# A nanobody against the isomerase mll1393

The starting design is a 121-residue nanobody with no reliably predicted position on its target, the uncharacterized isomerase mll1393 from Mesorhizobium japonicum. All structures and binding effects described here are computed, not measured.

Target sequence: MQTRNYLLYDVFTTERLAGNPLAVVLDCKGLDTIAMQAIAREFNLSETVFVLPPDNPKHKNRIRIFTPDYEMPFAGHPTVGSAIALAELAGESGAGIFVLEENIGPVRCAVSRHDGAAFAEFDLAKLPEPLQLEADPQAIGAALGLAPHEIGFENHRVAFWSAGVPYVTIPVANLEAAGRIRLDNQAWSELAPRKSEWAFASPYVYCRETVNHESAFHVRMIVPGTPSYEDPATGSAAAAFAGAIMHFDAPTDGISQLWIEQGLEMGRPSRIRLELTVQGGKLASARIGGHAVKVADGKLFI

Starting design: ELQLVESGGGLVQAGGSLTVSCAASGFRFNRTSMGWSRQAPGKERELVAGISSGGRTYYADTVKGRFTISRDNAKNTLYLQMNSLKPEDTAMYYCARDNFGKYFYPKFDYWGQGTQVTVSG

Predicted starting complex, target first:
Amino acid sequence: MQTRNYLLYDVFTTERLAGNPLAVVLDCKGLDTIAMQAIAREFNLSETVFVLPPDNPKHKNRIRIFTPDYEMPFAGHPTVGSAIALAELAGESGAGIFVLEENIGPVRCAVSRHDGAAFAEFDLAKLPEPLQLEADPQAIGAALGLAPHEIGFENHRVAFWSAGVPYVTIPVANLEAAGRIRLDNQAWSELAPRKSEWAFASPYVYCRETVNHESAFHVRMIVPGTPSYEDPATGSAAAAFAGAIMHFDAPTDGISQLWIEQGLEMGRPSRIRLELTVQGGKLASARIGGHAVKVADGKLFI
Amino acid sequence: ELQLVESGGGLVQAGGSLTVSCAASGFRFNRTSMGWSRQAPGKERELVAGISSGGRTYYADTVKGRFTISRDNAKNTLYLQMNSLKPEDTAMYYCARDNFGKYFYPKFDYWGQGTQVTVSG
């Protein structure tokens, strides 16, 4: 019987028992893909990370990222959480930059401390691009249980954006509307664009009204299914949302840092930081970042 | 009401061929990924083949090159053409519908009652 140590972190939060939970399994050389998938199913979290030696000795580590059902090439909160967890495990309390090798390629991570809490961020490998949305925006809103007048605010309209994983970005009038959404899976499956040959894009609902005054937007992301699943904090969706922000808000040249609150309705308050670098009215680069906090550690007997 | 009704099963000689079909109703077939699973006695259900709404196909390694999945969206019908059948292909074959397009690969959440395929010899 072999054992592996693991860490549990809550990501996109400074508070334990909030944010998006992450399991980080250490010393995974010798585990095959079947075993990793089985362990990820056992944890049954949004994602589980498996830490491996790097292929390039100048890199910090290689990581593999699994949902309970399949392996991901990259995911936002696992990258942020892993960067913080590995830095803390090594006793590194100051600012640092290192590379995590992921299936999508090397990811440069910056780790620091902000107000006594660990923070990590990484550059988007792919900037958001607009995609064609063929479905009627009001019908998309109705699949969420909202009236037509509750869809949109200011100049913001329903759109389809991707920075790798596409999302239907759905502006809603206010917090009250956002709090009432309930995904009708059948209606969504009949109207939604696809994110792949096999899967529909998920709705990413947002409004300008926020619970925390420091947040720029309040968001919710619901994965269709039986049952549907609401994600506490979705880095890939925040990356796609940067496109909608650029398109509708058109921030001025320079660096803007925005906090996006998520997960409040499902009971795991989270905050994602989105950094936009704008040059000549266009997005030149973007970063996803956030805090993470250790919740537990333990030992797997496998 | 959502229904998946399989037909076309039966007894066939090893090396022979058989087509099973599935009549679907109660949902928008042309927007839904579909597939076939099978379960032999005492075994776990396994994915055999999948076909997306756009026509992209997937096959388990054990049947690749021998089985062909297809769909007729005008008739709301799914097909599995099985060639070069082996005794190990003996199983109950289930028509399946995907889990509302949740995954990046074929995964199903609803199955019909199945049609028995028995390969002798």

Residues are numbered sequentially along each chain, not by an antibody scheme. Every mutation lies in one of the binder's three recognition loops, CDR1, CDR2 and CDR3, and each variant is made from and compared with the best design so far.

## 1. S52F/K102R

The S52F/K102R variant, altered in CDR2 and CDR3, is predicted to be a weaker binder than the starting design. A small hydroxyl side chain becomes an aromatic ring, and an amine becomes a broader guanidinium group. Neither design can be placed reliably, so contacts cannot explain the decline or assign it to either mutation. Both mutations are dropped.

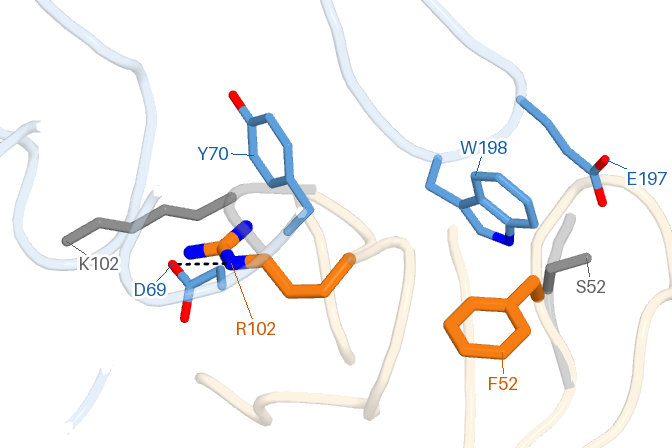
S52F/K102R near target Asp69, Tyr70, Glu197 and Trp198, with the earlier binder overlaid on the new pose, old side chains gray, new ones orange and target residues blue. In every panel, a dashed line is a polar contact in that particular model; the description keeps to bonds found in a majority of the models.

## 2. Y103M

With Y103M installed in CDR3, the nanobody is expected to be a roughly equivalent binder. Exchanging an aromatic ring for a flexible thioether leaves its placement uncertain, with no contacts to compare. The starting design stays.

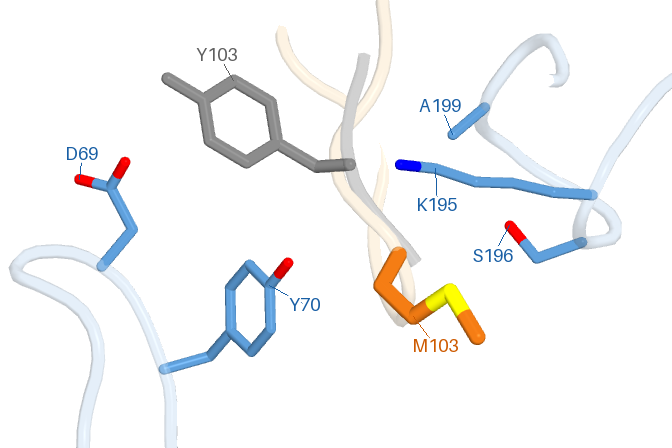
Y103M with target Asp69, Tyr70, Lys195, Ser196 and Ala199.

## 3. R28K/K107R

For R28K/K107R, the affinity prediction is a large improvement over the best design so far. The binder now takes a well-defined position, with Lys28 of CDR1 resting against target Glu190 and Arg107 of CDR3 forming a salt bridge to target Asp69.

Both mutations preserve positive charge, so the benefit probably comes from geometry: lysine is slimmer, while arginine reaches farther and offers a carboxylate more hydrogen-bond donors. Their effects cannot be separated, and both are carried forward.

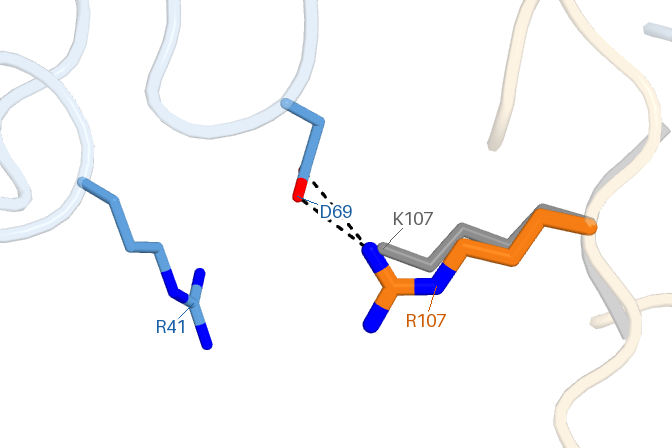
K107R with target Arg41 and Asp69.

## 4. F104S

With F104S in CDR3, the modelled binder appears to hold the target about as tightly. Its Phe104 lies against target Tyr70 and Lys195, whereas serine only grazes these and their neighbors. Elsewhere, the backbone of binder Gly26 gains a hydrogen bond to target Gln186. Either the ring contributes little or the new bond offsets its loss. The mutation is not kept.

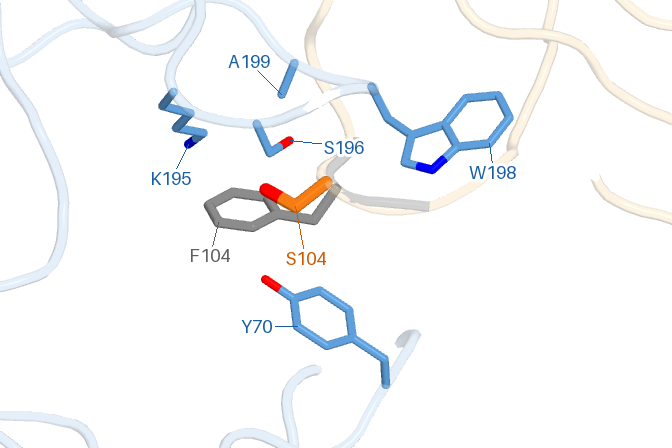
F104S with target Tyr70, Lys195, Ser196, Trp198 and Ala199.

## 5. G50M

Under G50M, predicted affinity moves sharply downward. Gly50 in CDR2 makes glancing contact with target Trp198, and with methionine there the binder loses its defined position. Glycine has no side chain, so it may leave room that the bulky indole needs and methionine would crowd. Glycine stays.

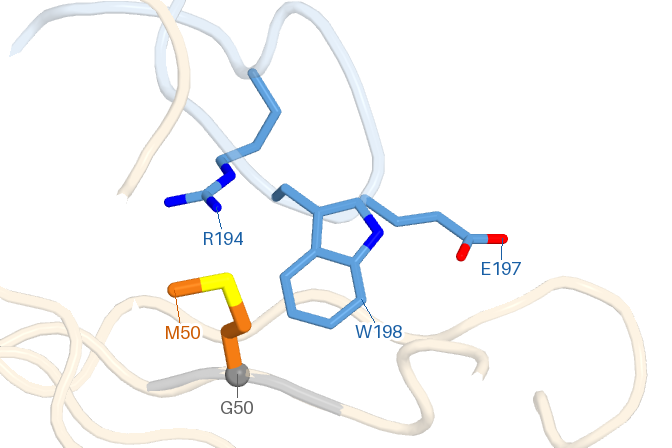
G50M near target Arg194, Glu197 and Trp198, with the earlier binder overlaid on the new pose.

## 6. N99Q

The N99Q variant is predicted to be much the weaker binder. Asn99 in CDR3 sits against target Gly225 and hydrogen-bonds to both the backbone and side chain of target Thr226. The glutamine variant has no dependable placement. It offers the same amide one methylene farther out, which suggests that this site is sensitive to reach as well as chemistry. Asparagine is retained.

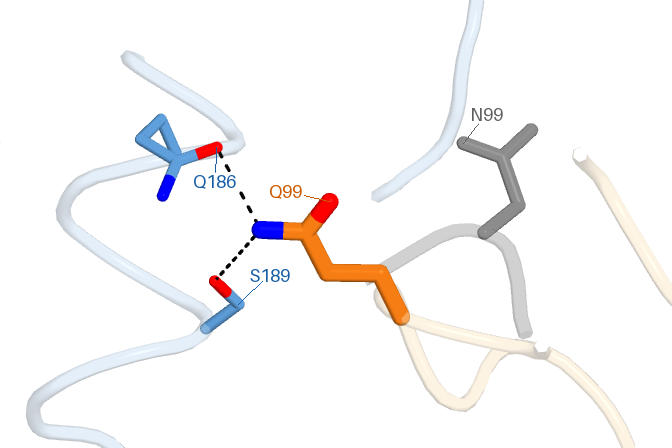
N99Q near target Gln186 and Ser189, with the earlier binder overlaid on the new pose.

## 7. F104D

With F104D installed, the nanobody is expected to be a superior binder. In place of the ring's contacts with target Tyr70 and Lys195, this CDR3 aspartate hydrogen-bonds to target Ser196 and rests against target Ala199.

Serine at this position made no clear difference, so removing the ring seems insufficient by itself. The carboxylate, a strong acceptor with more reach than serine, probably supplies the gain, perhaps helped by the nearby charge of target Lys195. F104D is carried forward.

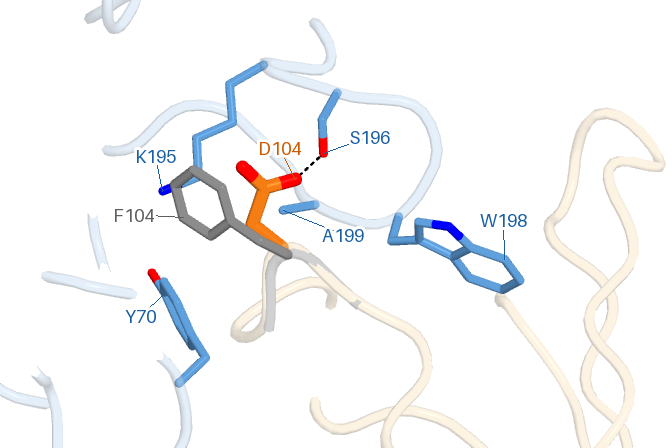
F104D with target Tyr70, Lys195, Ser196, Trp198 and Ala199.

## 8. S33E/S52N/R56L/N99Y

For S33E/S52N/R56L/N99Y, the affinity prediction is a steep decline. Before the change, Ser33 in CDR1 meets target Trp198, Ser52 in CDR2 hydrogen-bonds to target Glu197, and Arg56 in CDR2 lies against that same glutamate. Asn99 in CDR3 holds the backbone of target Thr226.

The variant has no settled position and is discarded. Adding an acid and removing a base near target Glu197 may be electrostatically unfavorable, and tyrosine may be too large where even glutamine fared poorly. No single cause is isolated.

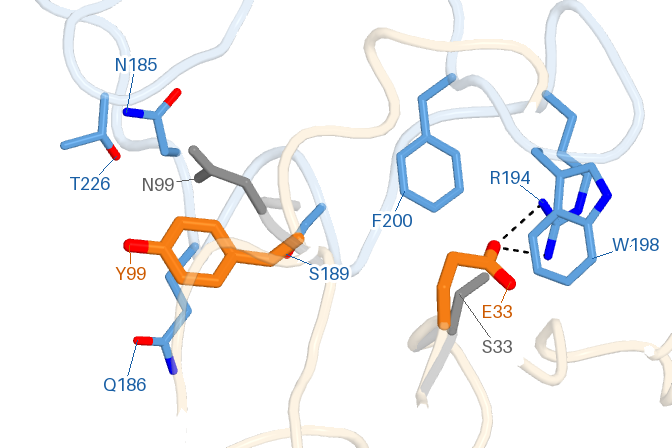
S33E and N99Y near target Gln186, Trp198, Phe200 and Thr226, with the earlier binder overlaid on the new pose.

## 9. F27L/N99I/K102W/F108V

With F27L/N99I/K102W/F108V, the modelled binder appears to bind far less tightly, and its placement becomes uncertain. Phe27 in CDR1 and Lys102 and Phe108 in CDR3 only brush the target beforehand. Binder Asn99 is a plausible source of the loss, since an isoleucine side chain cannot reproduce its hydrogen bond, although the other mutations could disturb loop shape. None is kept.

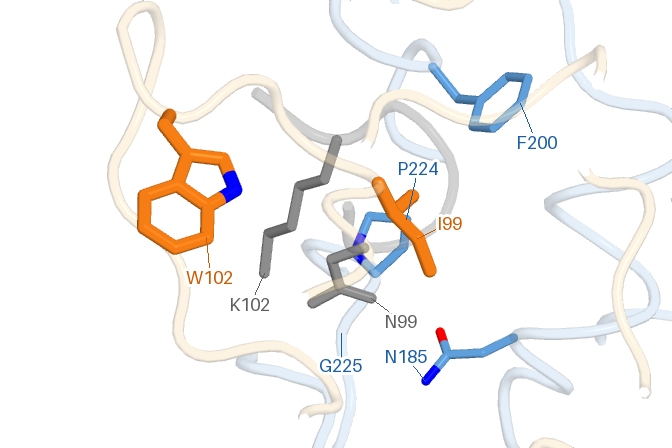
N99I and K102W near target Asn185, Phe200, Pro224 and Gly225, with the earlier binder overlaid on the new pose.

## 10. R31F/S33L/I51M/Y105N

Under R31F/S33L/I51M/Y105N, computed affinity falls a long way. Arg31 in CDR1 ordinarily hydrogen-bonds to the backbone of target Ser189 and Ala192, lies against target Glu190 and Phe200, and bonds through its own backbone to target Arg194. Tyr105 in CDR3 hydrogen-bonds to target Asp69 and leans on target Tyr70. Ser33 in CDR1 and, faintly, Ile51 in CDR2 touch target Trp198.

No reliable arrangement remains in the variant. The loss of arginine's donors is a reasonable suspect, but the four effects are entangled. All four mutations are dropped.

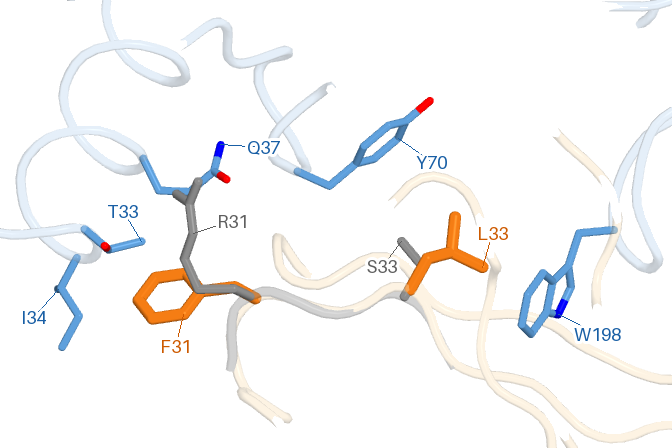
R31F and S33L near target Thr33, Ile34, Gln37, Tyr70 and Trp198, with the earlier binder overlaid on the new pose.

## 11. S33A/R56K/F100Y/K102R

The S33A/R56K/F100Y/K102R variant is predicted to be the slightly stronger binder. Three positions keep their partners: Ala33 in CDR1 meets target Trp198, Lys56 in CDR2 meets target Glu197, and Tyr100 in CDR3 meets target Asn185, Gln186 and Gly225.

The visible change is in CDR3, where Lys102 merely skims a target loop but Arg102 rests on target Pro224 and hydrogen-bonds to the backbone of target Pro224 and Pro227. Guanidinium is well suited to bridging carbonyls, which may explain the small gain. However, K102R is never tested alone and also occurs in the poorer variant 1. All four mutations are carried forward.

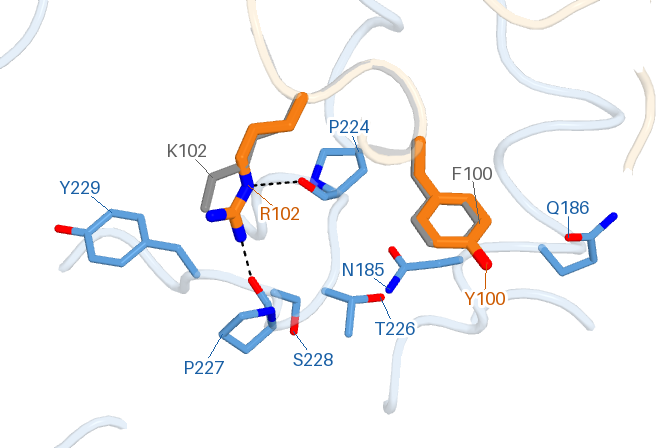
F100Y and K102R with target Asn185, Gln186, Pro224, Thr226 and Pro227.

## 12. Y110H

With Y110H installed at the end of CDR3, the nanobody is expected to bind about equally well. Histidine gives up tyrosine's marginal contact with target Thr226. Among other shifts, binder Asn99 regains a side-chain hydrogen bond to that threonine, while binder Arg107 loses its salt bridge to target Asp69. These changes may cancel, and the salt bridge does not appear indispensable. Tyrosine stays.

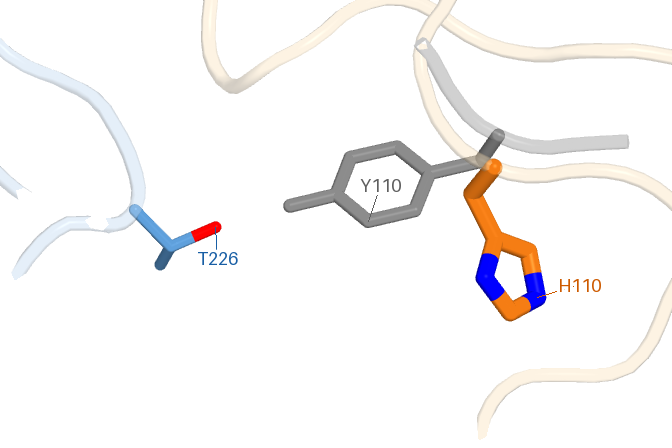
Y110H with target Thr226.

## 13. R31G/R102Y

For R31G/R102Y, the prediction is a large decline in affinity. These CDR1 and CDR3 arginines each hydrogen-bond to the backbone of two target residues, and without them the binder cannot be placed reliably. Glycine offers no side chain and tyrosine only one donor, so lost backbone recognition is a likely cause, though each mutation's share is unknown. Both arginines stay.

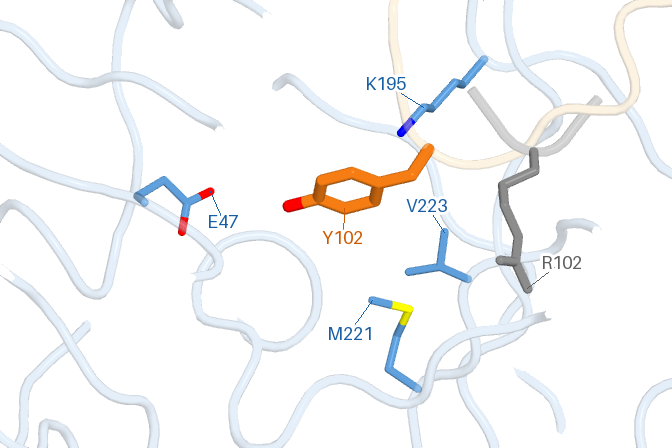
R102Y near target Glu47, Lys195, Met221 and Val223, with the earlier binder overlaid on the new pose.

## 14. K56F

With K56F in CDR2, the modelled binder appears to bind about as tightly as before. Phenylalanine keeps lysine's contact with target Glu197 and also reaches target Trp198. Packing shifts elsewhere too: binder Arg31, for example, gains target Leu191 and loses target Phe200. A positive charge at binder position 56 thus seems optional, but the ring brings no net advantage and is not kept.

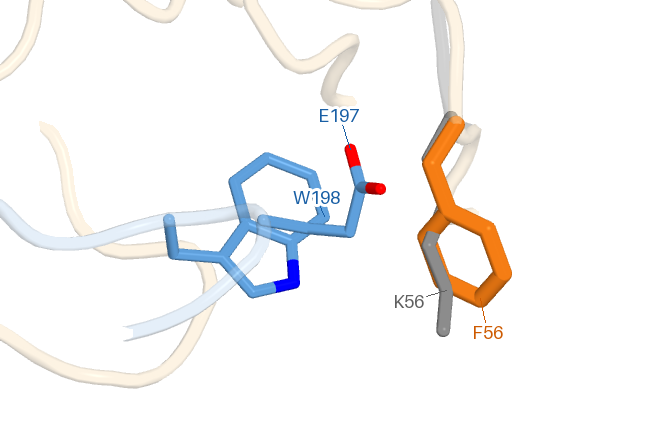
K56F with target Glu197 and Trp198.

## What the target asks of a binder

The best design overall is variant 11, which carries R28K/S33A/R56K/F100Y/K102R/F104D/K107R. It is predicted to bind far better than the starting design, through a well-defined interface.

Final design: ELQLVESGGGLVQAGGSLTVSCAASGFKFNRTAMGWSRQAPGKERELVAGISSGGKTYYADTVKGRFTISRDNAKNTLYLQMNSLKPEDTAMYYCARDNYGRYDYPRFDYWGQGTQVTVSG

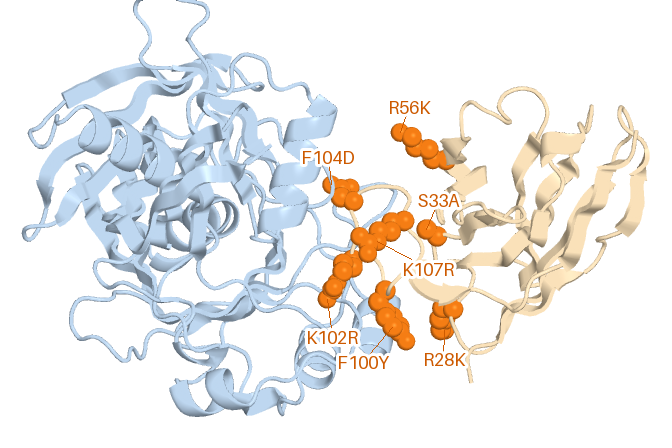
The whole final complex, with the target pale blue, the binder pale orange and side chains that differ from the start as orange spheres.

The predictions favor a binder that hydrogen-bonds to the target's backbone. Binder Arg31 engages target Ser189 and Ala192, binder Arg102 engages target Pro224 and Pro227, and binder Asn99 engages target Thr226. Of these, only the preference for a short amide at position 99 is supported by a single mutation.

Around target Trp198, the predictions favor small binder residues, above all Gly50, with alanine or serine at 33 and serine at 52, which also bonds to target Glu197. Binder Tyr58 and Pro106 add packing around the tryptophan. They also favor aspartate at binder position 104, facing target Lys195 and Ser196, and the binder pair Lys28 and Arg107, facing target Glu190 and Asp69. Aromatic binder residues at 100 and 105 supply further packing, while positions 56 and 110 show some tolerance.

The changes to avoid, on these predictions, are bulk at binder position 50, a longer or nonpolar side chain at 99, and the joint removal of the arginines at 31 and 102.